The target is a DUF4136 domain-containing protein from Vibrio: MKKSVFSMAAFLSALFVSGCTTSTVPHQQSPLDFGVVSSGDGQLFQSVSTFAWHELSGTAVVKDKQLAQNASQLYHALVEAQMLDKGYRLVSNPLDADVLMIVAIAQQSEITDTDIFAKTMLSTGILPVDKDGEAVEKGSLYVAAFSSHADLQDESVQPIWKALAQRPMETDVDEKSQQLLAENLVHRMMGTIPTLQP

The starting design is an 86-residue minibinder: SLELLERVSKFLEELQKIKEEAEKNGDKKKAEKTANIIQAAEQGRKNFLANLEQAKGEKSKKVYAKEYKKQLDGFIKLAKEKGIVN

In silico complex, binder last:
């Protein structure tokens, strides 16, 4: 029986790859400062039309298990919606998919920026502080696409596309605002995945 | 702080030389890893400078500097562990 409580380091090592495209633009006077970076060659999606979820998707390096489960469900739904809106089709059998998608979620107290960079080669560079000038803990969202034919046990396997988003951990934001921010975040992360032409 | 900016500038100069040498030697993997660290360090410096310019007081600037130092030290340590720098 596999015990995967916060054993993300091995999972992250198997799934993460180098490369960086910076798209961080802080919103003027936004209540949240966030950073988004992505990497990948859109031309590698030329032959892609279908996707599936990798069995290991939803890894969370987060203290609170309920928070981890809720965040995983939310971000899977949002990433799936973006892929569908871009014209890709979800298939039930991963062997029939052109790409396998991964979502991973992390909390800064559980994994450092340096560890995230070592595993993903992505860094947003954001350093949030609160109104009193104290450092604010970050949350991280990682999304990657792998060729379905890649040997994911091989640590040298690279995703064809990856993105990292980071923002301050929210403590008091109402549910509607959290949904809207998450939708905007995922939309920005996935902006470099091509939209399929009909 | 000025000291942190000098440190990142020296680190970036060293990485650029190493990247160029790896390219000459045909070591594509080392060149690519070095380029990724350069880009991350440049993004970190850019965000640190932006935060300093927008900081509302010395307390915030001290926190930004402390956190940036951790980030920069981490990139330097990682580059050493990967055998990219000494």
């Amino acid at each position: 029986m596999k015990k995967s409580v916060f054993s993300m380091a091995a999972f992250l090592s198997a799934l993460f790859v180098s490369g960086c495209t910076t798209s961080t633009v802080p919103h003027q006077q936004s209540p949240l400062d966030f950073g988004v970076v992505s990497s990948g060659d859109g031309q590698l999606f030329q032959s892609v039309s279908t996707f599936a979820w990798h069995e290991l998707s939803g890894t969370a390096v987060v203290k609170d298990k309920q928070l981890a489960q809720n965040a995983s469900q939310l971000y899977h739904a949002l990433v799936e919606a973006q892929m569908l809106d871009k014209g890709y089709r979800l298939v039930s059998n991963p062997l029939d998919a052109d790409v396998l998608m991964i979502v991973a979620i992390a909390q800064q107290s559980e994994i450092t920026d340096t560890d995230i960079f070592a595993k993903t080669m992505l860094s947003t560079g954001i350093l949030p502080v609160d109104k009193d000038g104290e450092a604010v803990e970050k949350g991280s969202l990682y999304v990657a696409a792998f060729s379905s034919h890649a040997d994911l046990q091989d640590e040298s396997v690279q995703p064809i596309w990856k993105a990292l988003a980071q923002r301050p951990m929210e403590t008091d934001v109402d549910e509607k605002s959290q949904q809207l921010l998450a939708e905007n975040l995922v939309h920005r992360m996935m902006g470099t995945i091509p939209t399929l032409q009909p | 702080s000025l000291e942190l900016l000098e440190r990142v500038s020296k680190f970036l100069e060293e990485l650029q030389k190493i990247k160029e040498e790896a390219e000459k030697n045909g070591d594509k993997k080392k060149a690519e890893k070095t380029a990724n660290i350069i880009q991350a360090a440049e993004q970190g410096r850019k965000n640190f400078l932006a935060n300093l310019e927008q900081a509302k007081g010395e307390k915030s600037k001290k926190v930004y500097a402390k956190e940036y130092k951790k980030q920069l030290d981490g990139f330097i340590k990682l580059a050493k562990e990967k055998g990219i720098v000494n």

The binder meets the target with its second and third helices. Binder residues I37, A40, F75 and L78 gather around the target's F117, which sits in a helix, while others follow a target loop running from M121 to A135. Structures and outcomes here are computed rather than measured, with each substitution's effect inferred from how a model rates the predicted interface. Every variant is built on the best design so far, called the parent.

Q: What does A40E do in the binder's second helix?

A: The variant is predicted to bind worse. A40 rests against target F117, and with glutamate there the model cannot place the binder reliably. A longer, charged side chain probably fits poorly against that aromatic ring.

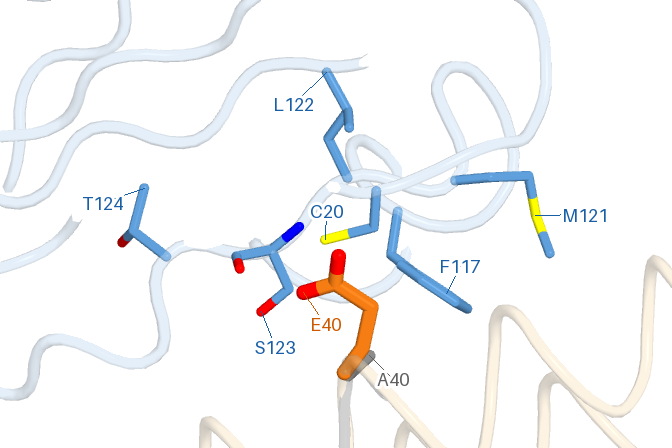
A40E laid onto the parent's pose, with the old side chain gray, the new one orange, and target residues including F117, M121 and S123 blue. The close-ups each come from a single predicted structure, whose polar contacts are dashed; the discussion ignores those that don't recur across predictions.

Q: How does E67D, in the third helix, fare?

A: It is expected to be a weaker binder. E67 touches target A135, whereas the variant has no dependable binding pose. Aspartate keeps the charge but is one carbon shorter and less comfortable in a helix, so reach or helix stability may suffer.

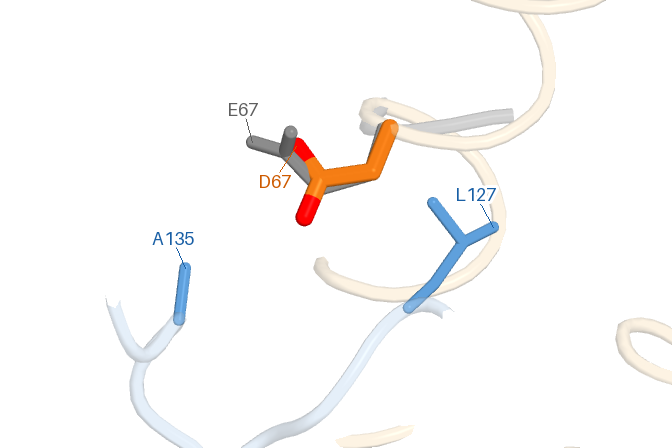
E67D beside target L127 and A135.

Q: What about A40S?

A: Binding is predicted to be weaker, and the binder's placement becomes uncertain. Serine adds only a hydroxyl to the alanine facing target F117. Together with A40E, this suggests that the spot prefers a small, nonpolar side chain.

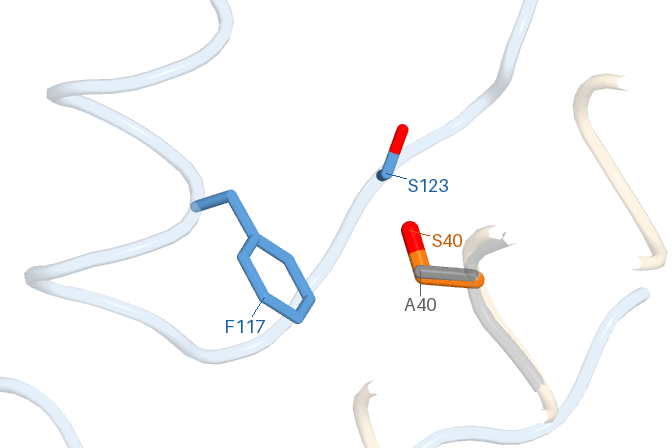
A40S laid onto the parent's pose, near target F117 and S123.

Q: What happens when E32R is combined with E67D?

A: The pair is predicted to bind worse. E32, in the second helix, has no consistent target contact, E67 lies against target A135, and the variant yields no trustworthy complex. E67D does this alone, so the arginine's own effect is unclear.

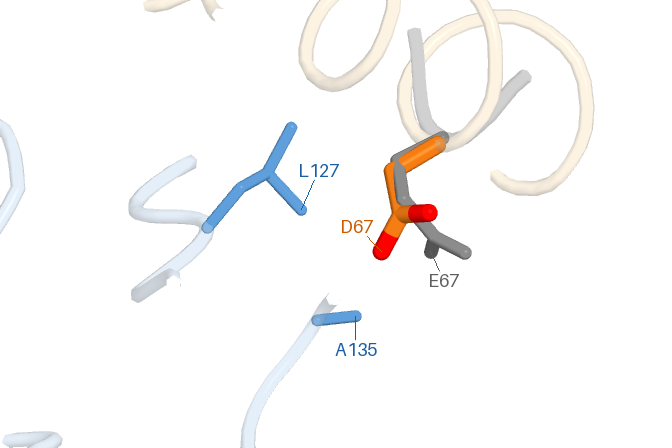
E67D in the double variant, with target L127 and A135.

Q: How does E32F compare with the parent?

A: It is predicted to bind about equally well. Neither glutamate nor phenylalanine steadily touches the target, so the added hydrophobic surface seems to have no partner. The starting design remains the parent.

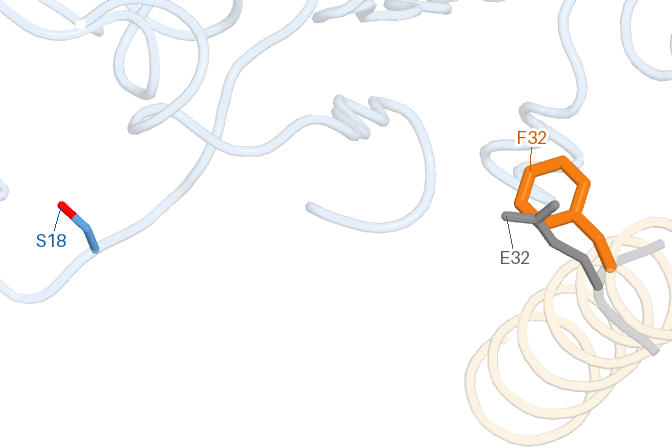
E32F with target S18.

Q: What comes of pairing N36W with G74Y?

A: A weaker binder is expected. In the parent, N36 in the second helix leans on target M121, and G74 in the third grazes target T114. The variant cannot be positioned with confidence. Either bulky ring could crowd the interface, but their effects cannot be separated.

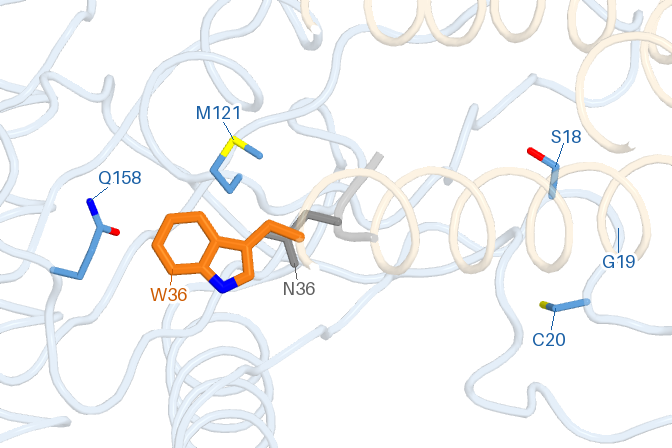
N36W near target C20, M121 and Q158.

Q: And N36T by itself?

A: This variant is predicted to bind more weakly. With no reliable pose, the fate of the contact with target M121 is unknown. Threonine branches close to the backbone, which may suit this helical position poorly.

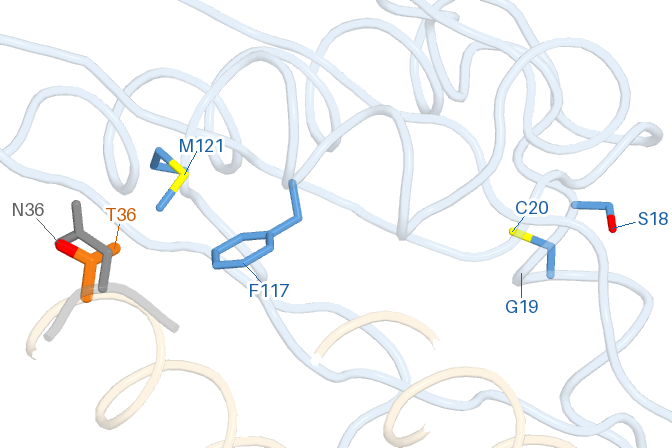
N36T near target C20, F117 and M121.

Q: What does Q43N do in the second helix?

A: It is predicted to bind far more tightly and becomes the parent. Q43 only brushes target S123 and T124, while N43 hydrogen bonds to the backbone of S123. Loops often leave backbone groups available for pairing, and the shorter side chain apparently puts its amide at a suitable distance. Nearby, binder N47 gains contact with target I126 and loses its hydrogen bond to the G125 backbone.

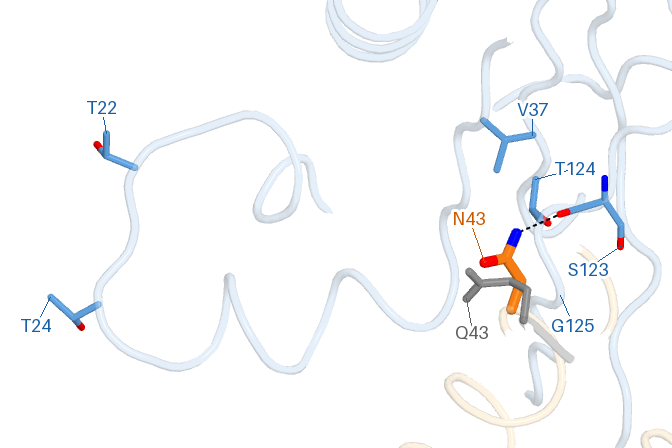
Q43N alongside target S123, T124 and G125.

Q: Farther along that helix, what is the effect of N51Y?

A: The variant is expected to be a weaker binder. N51 skims target L32 and L127, whereas tyrosine settles against L32 and V129. Binder N43 and N47 gain interactions too, but A50 loses target L32 and K59 loses its salt bridge to target E134. Those losses may outweigh the gains.

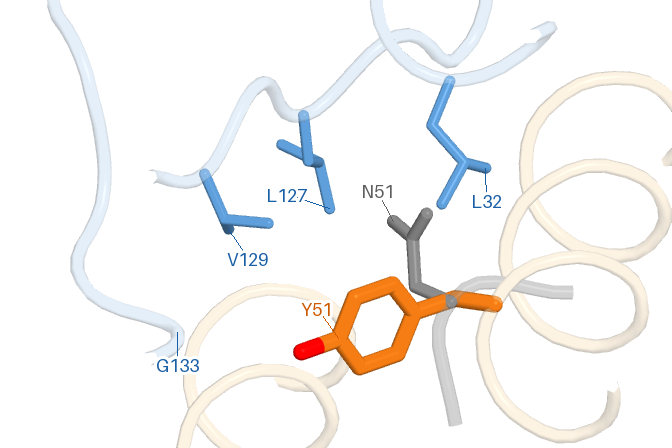
N51Y among target L32, L127 and V129.

Q: What if L2E, in the first helix, accompanies N51Y?

A: This combination is also predicted to bind worse than the parent. Position 2 makes no stable target contact either way, and Y51 touches target V129. Binder A50 and Q54 both lose target L32, and the K59 salt bridge again disappears, suggesting that the ring disturbs this end of the interface.

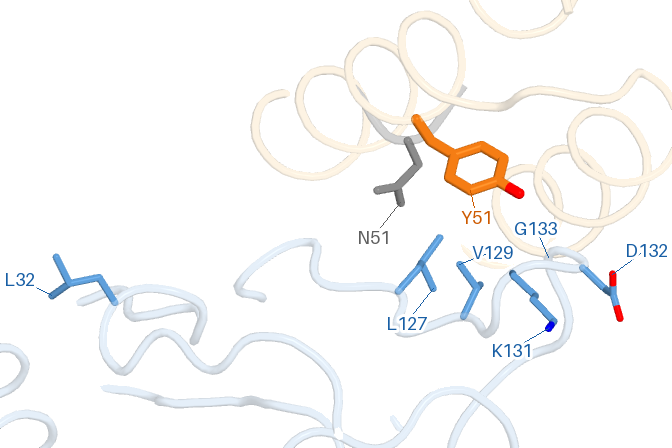
N51Y in the double variant, with target L32, V129 and D132.

Q: How does F75R play out in the third helix?

A: Binding is predicted to be far weaker. F75 lies against target F117 and S123, while arginine hydrogen bonds to S123 but gives up F117. The new bond probably cannot repay the lost packing and the cost of a charge beside a hydrophobic patch.

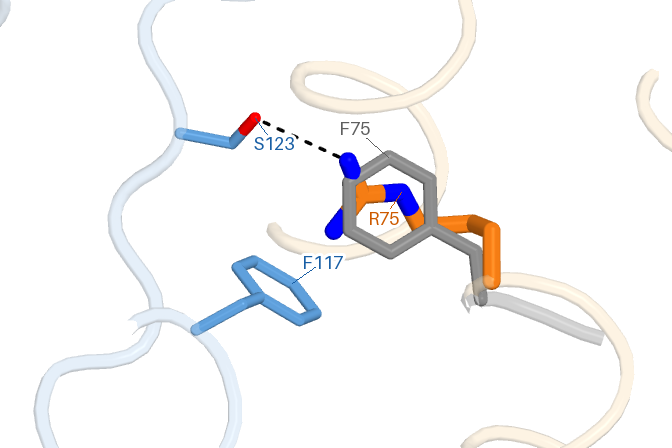
F75R facing target F117 and S123.

Q: What about Y68A, in the same helix?

A: A much weaker binder is expected. Tyrosine covers target L127, which alanine scarcely reaches. Binder E67 and Q71 pick up contacts with that leucine, but these polar side chains seem poor replacements for a broad ring.

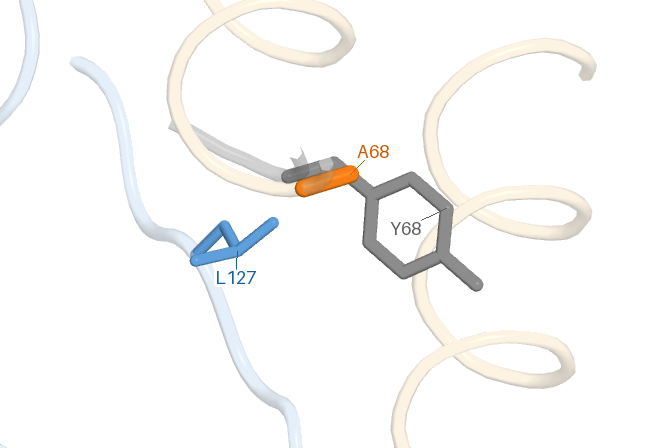
Y68A opposite target L127.

Q: What do N36L and F75Q do together?

A: The variant is predicted to bind far better, and both substitutions carry forward. N36 touches target F117 and M121, while L36 meets M121 and K162, plausibly a good match for their nonpolar portions. Q75 loses target S123 but, unlike arginine, stays neutral and keeps F117. Binder I37 shifts from target F117 to M121, V63 loses target E134, and Q39 gains contact with target V37 and a hydrogen bond to the S38 backbone. Neither substitution is tested alone, so the credit belongs to the pair.

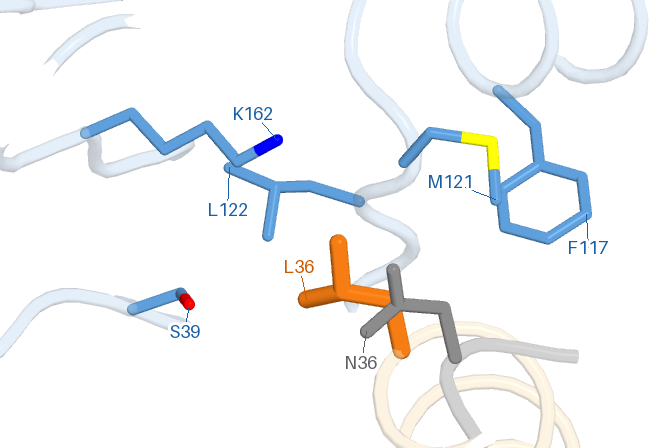
N36L with target F117, M121 and K162.

Q: How does Q39R fare in the second helix?

A: It is predicted to bind more weakly. Arginine preserves the hydrogen bond to the backbone of target S38 but loses glutamine's contact with V37. The snug fit may matter alongside the bond.

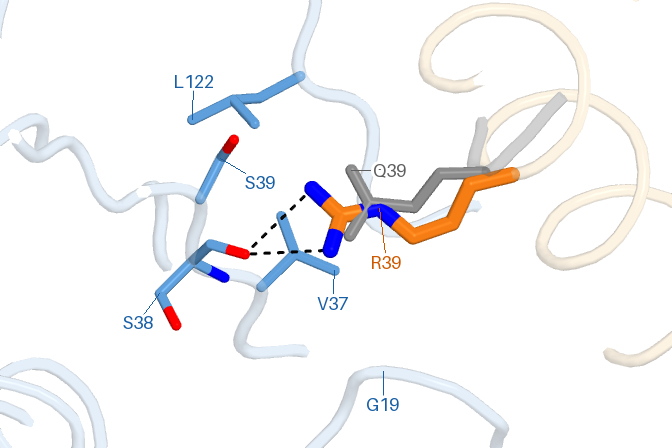
Q39R beside target V37, S38 and S39.

Q: What does L78V do in the third helix?

A: The variant is expected to be a stronger binder and becomes the parent. Valine touches target F117 and A118 just as leucine does. Elsewhere, binder I37 regains target F117, F48 meets target L127, and Q71 hydrogen bonds to the backbone of target G125, though K82 loses target M121. The smaller side chain may let the helices settle more closely.

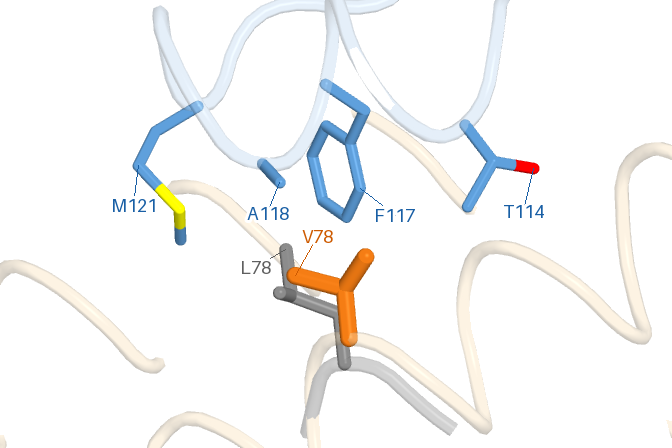
L78V near target T114, F117, A118 and M121.

The best design carries N36L, Q43N, F75Q and L78V, has a confidently modelled interface, and is predicted to bind far more tightly than the start: SLELLERVSKFLEELQKIKEEAEKNGDKKKAEKTALIIQAAENGRKNFLANLEQAKGEKSKKVYAKEYKKQLDGQIKVAKEKGIVN

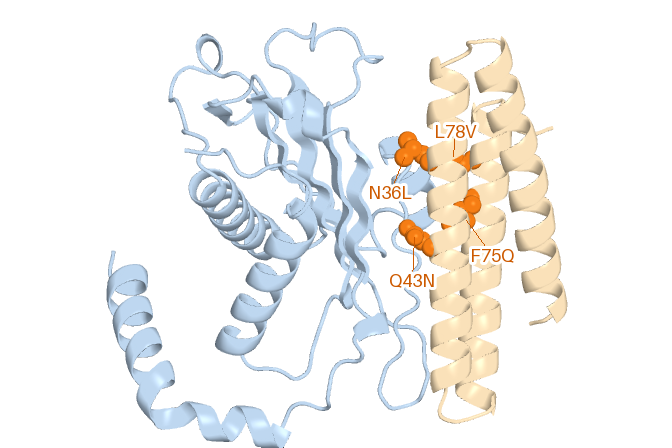
The final complex, with the target pale blue, the binder pale orange, and side chains that differ from the start as orange spheres.

Around target F117, A118 and M121, the predictions favor close, mostly nonpolar packing: a small alanine at binder position 40, isoleucine at 37, valine over leucine at 78, and leucine at 36 paired with neutral glutamine at 75. Against the target's backbone, they favor amides of suitable length, with binder N43 reaching S123, Q39 reaching S38 and Q71 reaching G125. Farther along, they favor a large side chain such as binder Y68 over target L127, and a modest N51 that leaves the salt bridge from binder K59 to target E134 intact.

On the binder, the predictions argue against polarity at 40, threonine at 36, arginine at 39 or 75, tyrosine at 51, and shortening 67 or 68. Large rings at 36 and 74 together are also disfavored. A new contact is best weighed against the ones it displaces.